# Designing a minibinder against a putative pre-16S rRNA nuclease

The target is a putative pre-16S rRNA nuclease from a Gammaproteobacteria bacterium.

Target sequence: MTGDRSPDILLAFDFGFRRIGIASANLRTRTASPLTTLTVSGKLPWADLDRAIDDWRPGQLVVGLPNADLAREVAERAEEFMTALRQRYDLPVAAVDESLTSRAARAELKEARRSGLLQTRVRKGKVDSQAACLIAEQWMRGCERSGDSHGRTR

Starting binder: SDLEAFERIVRKVERGIKKIKNPEDREVFREQLQSIIRRLRRNPGEPARFTRILNVVYPHVLQAAAQ

Folding the sequences together gives this model.
């Protein structure tokens, strides 16, 4: 019996040099949930990435790309990460431009964490996995506006 | 126990699935739940792992039921 694939589930990644935030999203309900944040220590954490793919059996992957004019090295590594994901999992990997919509929401998450009054148990990794939720949400909004998107192979 | 926690979340998810009005959505979530149960049966030492997965699934079931 071959494994189950869930085309309604996607995993979104907030890629960085030191950490990768991960969220899952459900295309039927248009909602996203933070999963975890992985540490990058010179090598990509393929064992943990494999586990997330196996746990969720997603039909779509999404990676946030920062504005290359502002963060060229991170953007180039994120593109390499996307290529590696496509090769390893043979799943569609789409990009989301983080520069326009996730910036304000990320600032709100960082402000809530700084205040300390609202989130006494917020961990550093939670901010990264919440940012991955915003990436998933942005991608899902793009799918609603375009019923005939051609971005699935990038 | 970890198995008891898993069984509790399964019951919550099952109840939520019954409230989903759209039959195609109901079937999708039912299939997902059964897949997770089968995977625990094949990996019986990991109920906490699958409990965490169902805790993420449950809000989506509730959202589908509210539509």
């Amino acid at each position: 019996m071959t494994g189950d694939r869930s085309p309604d589930i996607l995993l979104a990644f907030d890629f960085g040099f030191r950490r990768i935030g991960i969220a899952s999203a459900n295309l039927r309900t248009r909602t996203a949930s933070p999963l975890t944040t992985l540490t990058v220590s010179g090598k990509l954490p393929w064992a943990d990435l494999d586990r997330a793919i196996d746990d969720w059996r997603p039909g779509q992957l999404v990676v946030g790309l920062p504005n290359a004019d502002l963060a060229r090295e991170v953007a180039e590594r994120a593109e390499e990460f996307m290529t590696a994901l496509r090769q390893r999992y043979d799943l569609p990997v789409a990009a989301v431009d983080e520069s326009l919509t996730s910036r304000a929401a990320r600032a709100e998450l960082k402000e809530a964490r700084r205040s300390g009054l609202l989130q006494t148990r917020v961990r550093k990794g939670k901010v990264d996995s919440q940012a991955a939720c915003l990436i998933a949400e942005q991608w899902m909004r793009g799918c609603e506006r375009s019923g005939d998107s051609h971005g699935r192979t990038r | 126990s970890d198995l008891e926690a898993f069984e509790r979340i399964v019951r919550k998810v099952e109840r939520g699935i019954k409230k989903i009005k759209n039959p195609e959505d109901r079937e999708v979530f039912r299939e997902q739940l059964q897949s997770i149960i089968r995977r625990l049966r094949r990996n019986p030492g990991e109920p906490a792992r699958f409990t965490r997965i169902l805790n993420v699934v449950y809000p989506h079931v509730l959202q589908a039921a509210a539509q």

All structures and binding effects here are predictions drawn from computer-built interfaces, not measurements.

## 1. S35E

What does glutamate do at position 35, in the binder's second helix? The design ranks worse than the starting sequence, our incumbent. S35 only grazes target D4, and with E35 no reliable pose emerges. Repulsion between the two acids is a plausible cause.

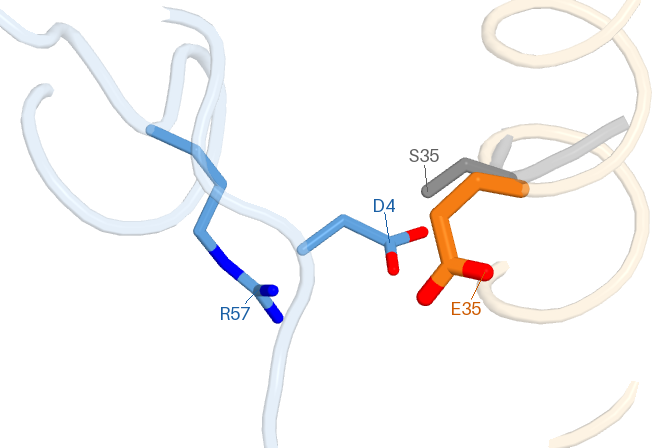
S35E overlaid on the incumbent's pose near target D4 and R57, with the old side chain gray, the new orange and target residues blue. Each close-up shows one of several predicted models, with close polar atoms joined by dashes; a bond that most other predictions lack is treated as absent in the text.

## 2. R39I

How does isoleucine fare one turn along? R39I is predicted to diminish binding. R39 hydrogen-bonds to the backbone of target D54 and D55 and forms a salt bridge with D55. Isoleucine can do neither, which probably explains why docking becomes uncertain, even though a like-charge encounter with target R57 is removed.

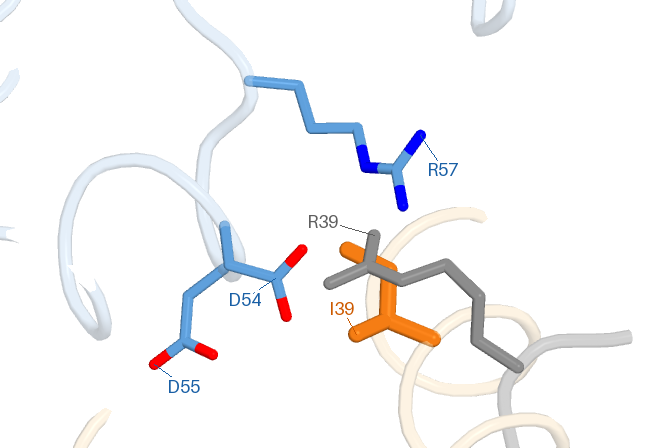
R39I beside target D54, D55 and R57.

## 3. I53F

What about phenylalanine in the third helix? This substitution ranks worse. I53 rests against target D55 and W56, whereas F53 yields no trustworthy placement. The ring may be too bulky here.

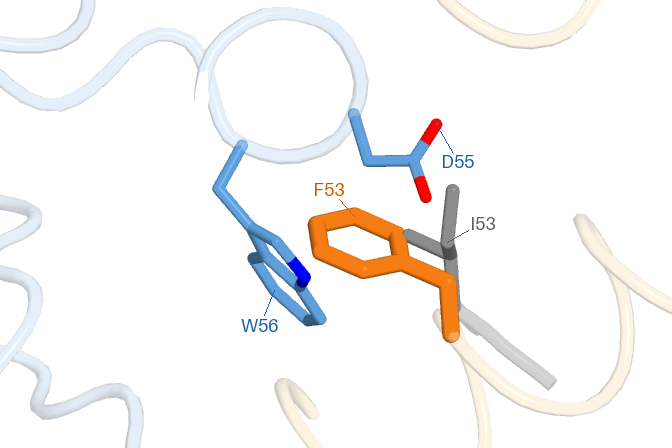
I53F overlaid on the incumbent's pose, with target D55 and W56.

## 4. Q32E

Does it matter if an amide in the second helix becomes an acid? Q32E is predicted to diminish binding. Q32 merely brushes target I9, yet the variant has no dependable pose. So faint a contact does not explain the result.

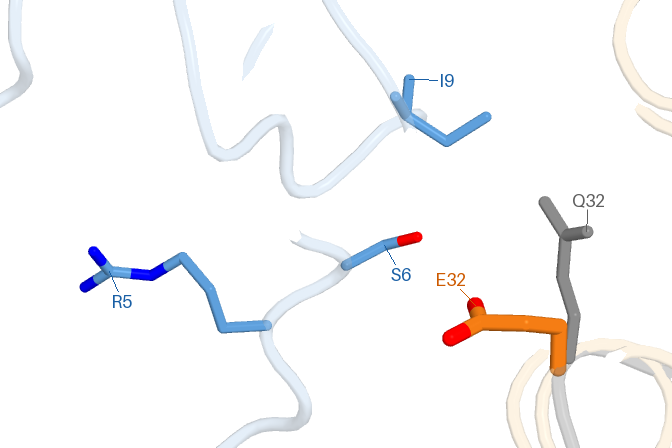
Q32E overlaid on the incumbent's pose, with target R5, S6 and I9.

## 5. Q63E

And the same exchange in the third helix? It ranks worse. Q63 lies against target T29 and T31, while E63 leaves the binder's position unresolved. The shape is nearly unchanged, so the negative charge or the lost hydrogen-bond donor may be responsible.

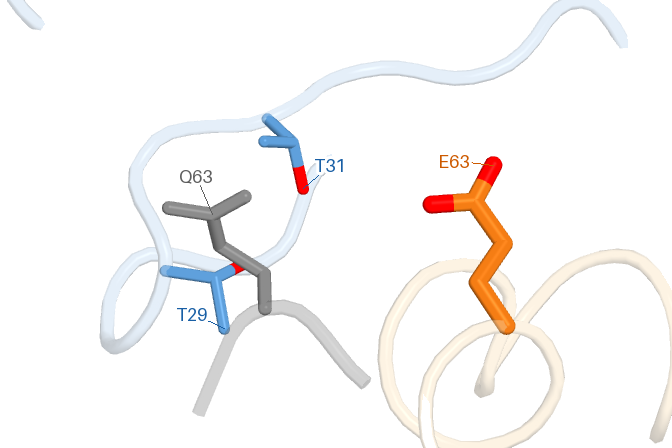
Q63E overlaid on the incumbent's pose, with target T29 and T31.

## 6. V56L

What follows when valine 56 becomes leucine? Predicted binding diminishes. Binder V56 nestles against target L35 and W56, and the leucine design cannot be placed with confidence. The pocket may have little spare room.

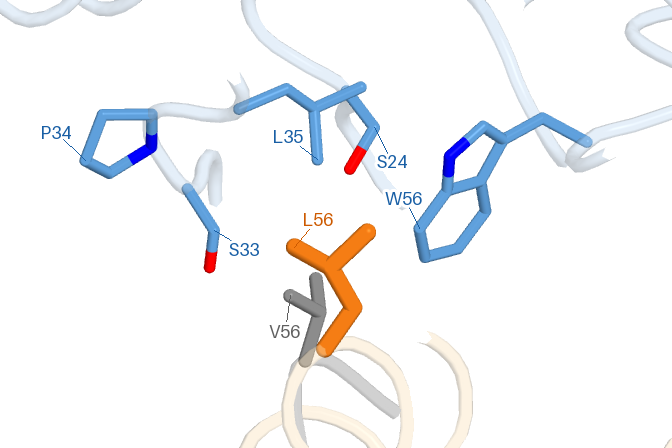
V56L overlaid on the incumbent's pose, with target P34, L35 and W56.

## 7. D25Y

How does tyrosine compare with aspartate in the second helix? D25Y ranks far better and becomes the incumbent. The salt bridge from D25 to target R28 gives way to Y25 packing against target T29, joined by binder V28 and F29.

The third helix adjusts too. Binder H60 gains a hydrogen bond to the target's S24 backbone but loses contacts with N26 and T29, and binder Q63 also leaves T29. A largely nonpolar cluster around this loop seems worth more than the ion pair.

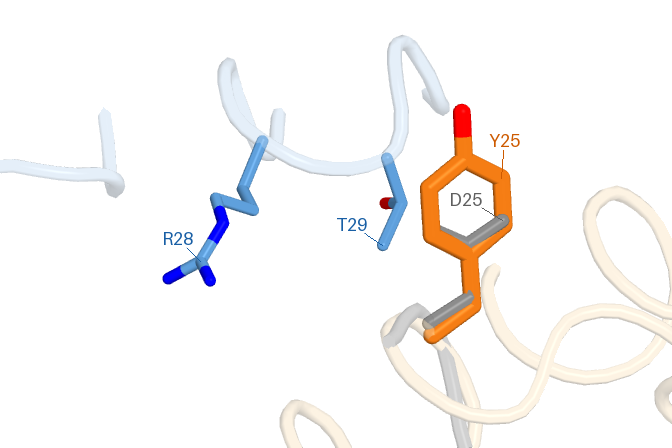
D25Y near target R28 and T29, with the old binder overlaid on the new pose.

## 8. Q63F

With Y25 in place, what does phenylalanine do at 63? It is predicted to diminish binding sharply. Q63 now touches target T31 and hydrogen-bonds to the A32 backbone, but F63 keeps only the T31 contact. Binder H60 also loses target S24 and A25, and binder V28 loses T29, suggesting that the ring unsettles the wider interface.

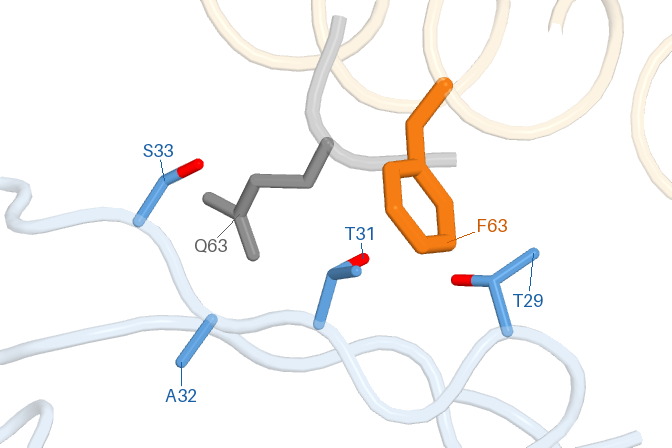
Q63F beside target T31, A32 and S33.

## 9. Q63R

What if position 63 carries a positive charge? The design ranks worse. R63 preserves both the packing on target T31 and the bond to A32, and binder H60 adds a hydrogen bond to target S24. These contacts do not account for the decline.

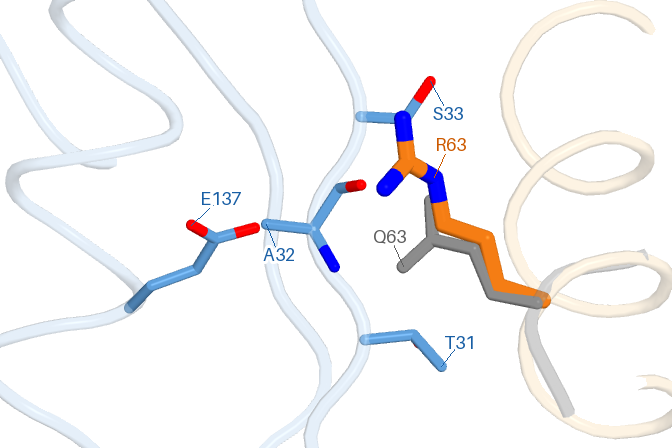
Q63R with target T31, A32, S33 and E137.

## 10. Q63W

Where does tryptophan leave us? Q63W ranks worse than the incumbent. It covers target T29 and T31 but gives up the A32 bond, while binder H60 loses its contact with target A25 and its bonds to the S24 and T31 backbone. As with phenylalanine, the ring appears to disturb its neighbour.

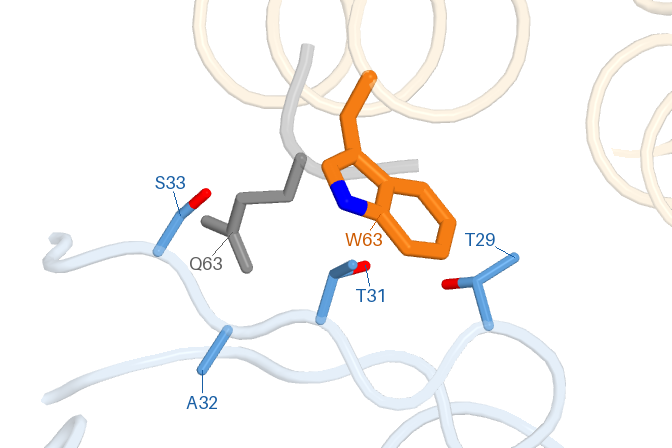
Q63W beside target T29, T31 and A32.

## 11. Q63N

What difference does one carbon fewer make? Predicted binding diminishes greatly. N63 keeps no lasting contact with the target, presumably because it cannot reach. Binder H60 suffers the same losses as with tryptophan, and a new salt bridge from binder E31 to target R28 does not compensate.

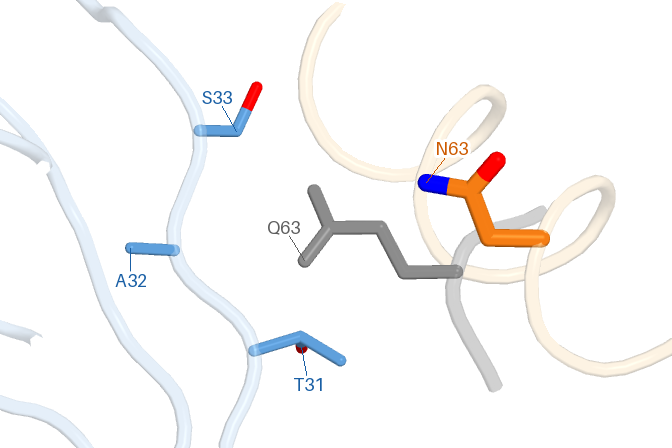
Q63N with target T31, A32 and S33.

## 12. Q63M

And methionine? It ranks about level, so the incumbent keeps Q63. M63 replaces the hydrogen bond with packing along target T31, A32 and S33. Binder H60 trades a bond to the target's T31 backbone for another to S24, and binder E24 pairs with target R28. A flexible, uncharged chain of about glutamine's length can apparently do without the A32 bond.

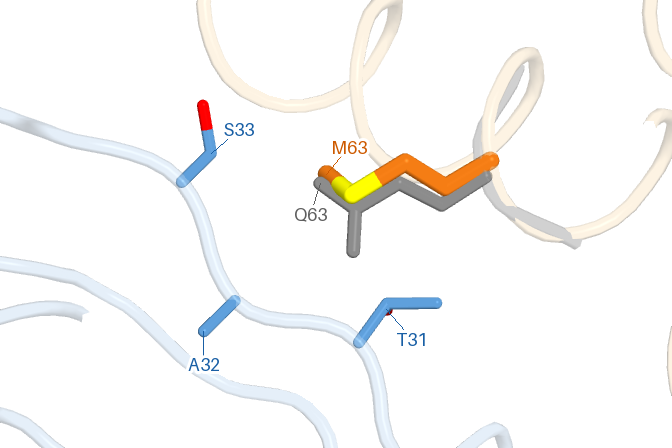
Q63M beside target T31, A32 and S33.

## 13. Q67R

What happens with arginine at the binder's C-terminus? Q67R is predicted to boost binding and is carried forward. Q67 only skims target T29 and T31, whereas R67 hydrogen-bonds to the backbone of T29 and R30 and packs against R30. Its reach and several donors probably suit the loop's backbone carbonyls, despite the target arginine. Binder H60 again exchanges its T31 backbone bond for one to S24.

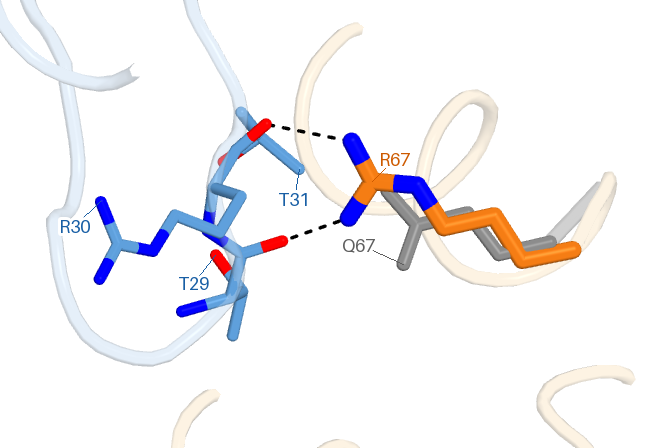
Q67R near target T29, R30 and T31.

## 14. R67P

How does proline behave in that spot? The design ranks far worse. Where R67 holds target T29 and R30, P67 gives no credible pose. Proline cannot donate hydrogen bonds, and its rigidity may also distort the end of the helix.

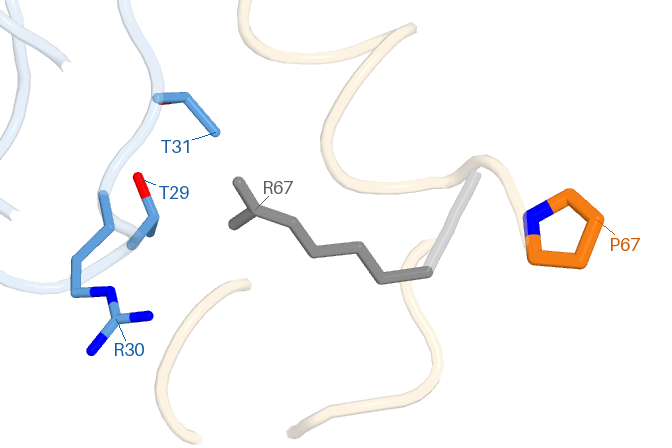
R67P near target T29, R30 and T31.

## 15. V56I

What does isoleucine do at 56? It is predicted to diminish binding substantially. Valine's packing on target L35 and W56 dwindles to glancing contact with P34 and L35, and the binder shifts. Binder H60 loses its bond to the target's S24 backbone, and binder R67 stops packing on target R30. Together with leucine, this suggests that one extra carbon is too much.

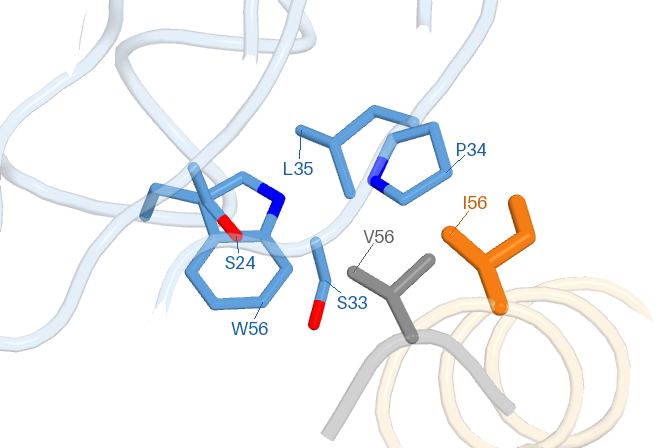
V56I with target P34, L35 and W56.

## 16. H60Q

How does glutamine compare with histidine in the third helix? H60Q ranks better and takes over as the incumbent. H60 hydrogen-bonds to target S24 and T31 and packs against A25, T31, A32 and S33. Q60 packs only on T31 and A32, but keeps the bonds to the S24 backbone and T31 and exchanges the other S24 bond for one to S33. A flexible amide may fit these polar groups better than a rigid ring.

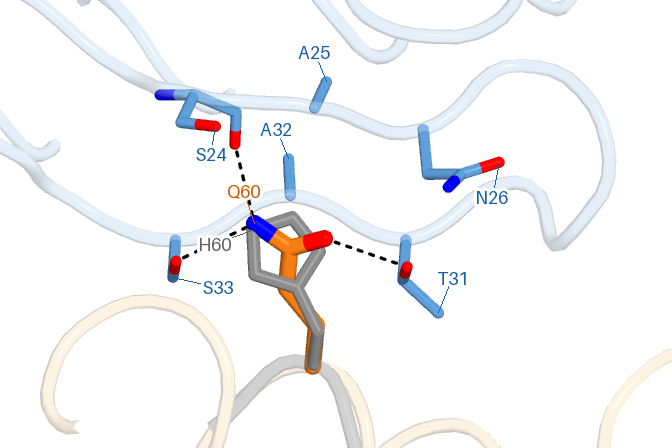
H60Q among target S24, A25, T31, A32 and S33.

## 17. V57Y

What about tyrosine at 57, in the same helix? V57Y is predicted to diminish binding and is not kept. Both residues lean on target W56, so the larger ring finds no new partner, but the contacts reveal no clear cause for the loss.

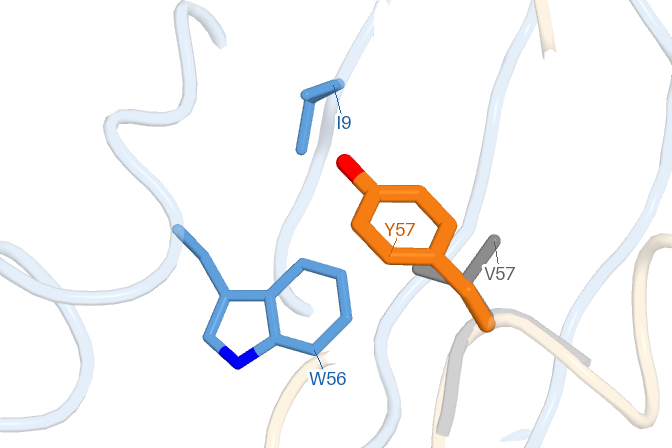
V57Y with target I9 and W56.

## What this target wants from a binder

The best design combines D25Y, Q67R and H60Q. It ranks far better than the start, and its interface is predicted with confidence.

Final binder: SDLEAFERIVRKVERGIKKIKNPEYREVFREQLQSIIRRLRRNPGEPARFTRILNVVYPQVLQAAAR

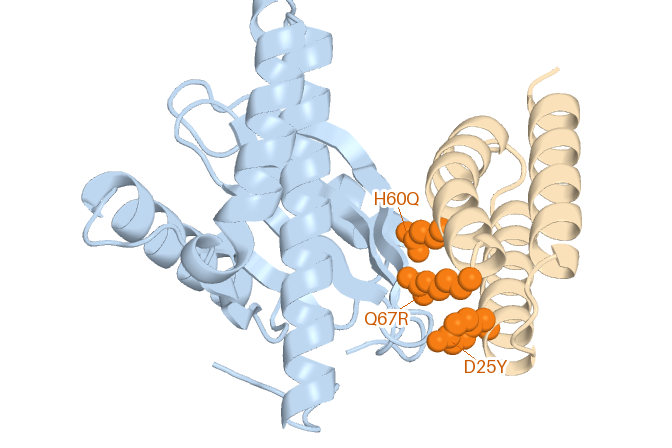
The final complex, with the target pale blue, the binder pale orange and the substituted side chains as orange spheres.

At the target's R28 to R30 loop, the predictions favor nonpolar packing around T29 from binder Y25, V28 and F29, with binder E24 pairing with R28 and binder R67 bonding to the loop's backbone. Along the target's strands, they favor uncharged, flexible side chains: glutamine at binder position 60 to link S24, T31 and S33, and glutamine or methionine at 63.

Around target L35 and W56, the modelled fit calls for compact aliphatic residues, namely binder I53, V56 and V57. Target D54 and D55 are met by binder arginines, with R39 bonding to their backbone and R49 supplying salt bridges, although R49 is never varied.

On the binder, the predictions argue against enlarging 53, 56 or 57, replacing R39 with isoleucine, and placing glutamate at 32 or 35. They also disfavor proline at 67, and a charge, an aromatic ring or the shorter asparagine at 63.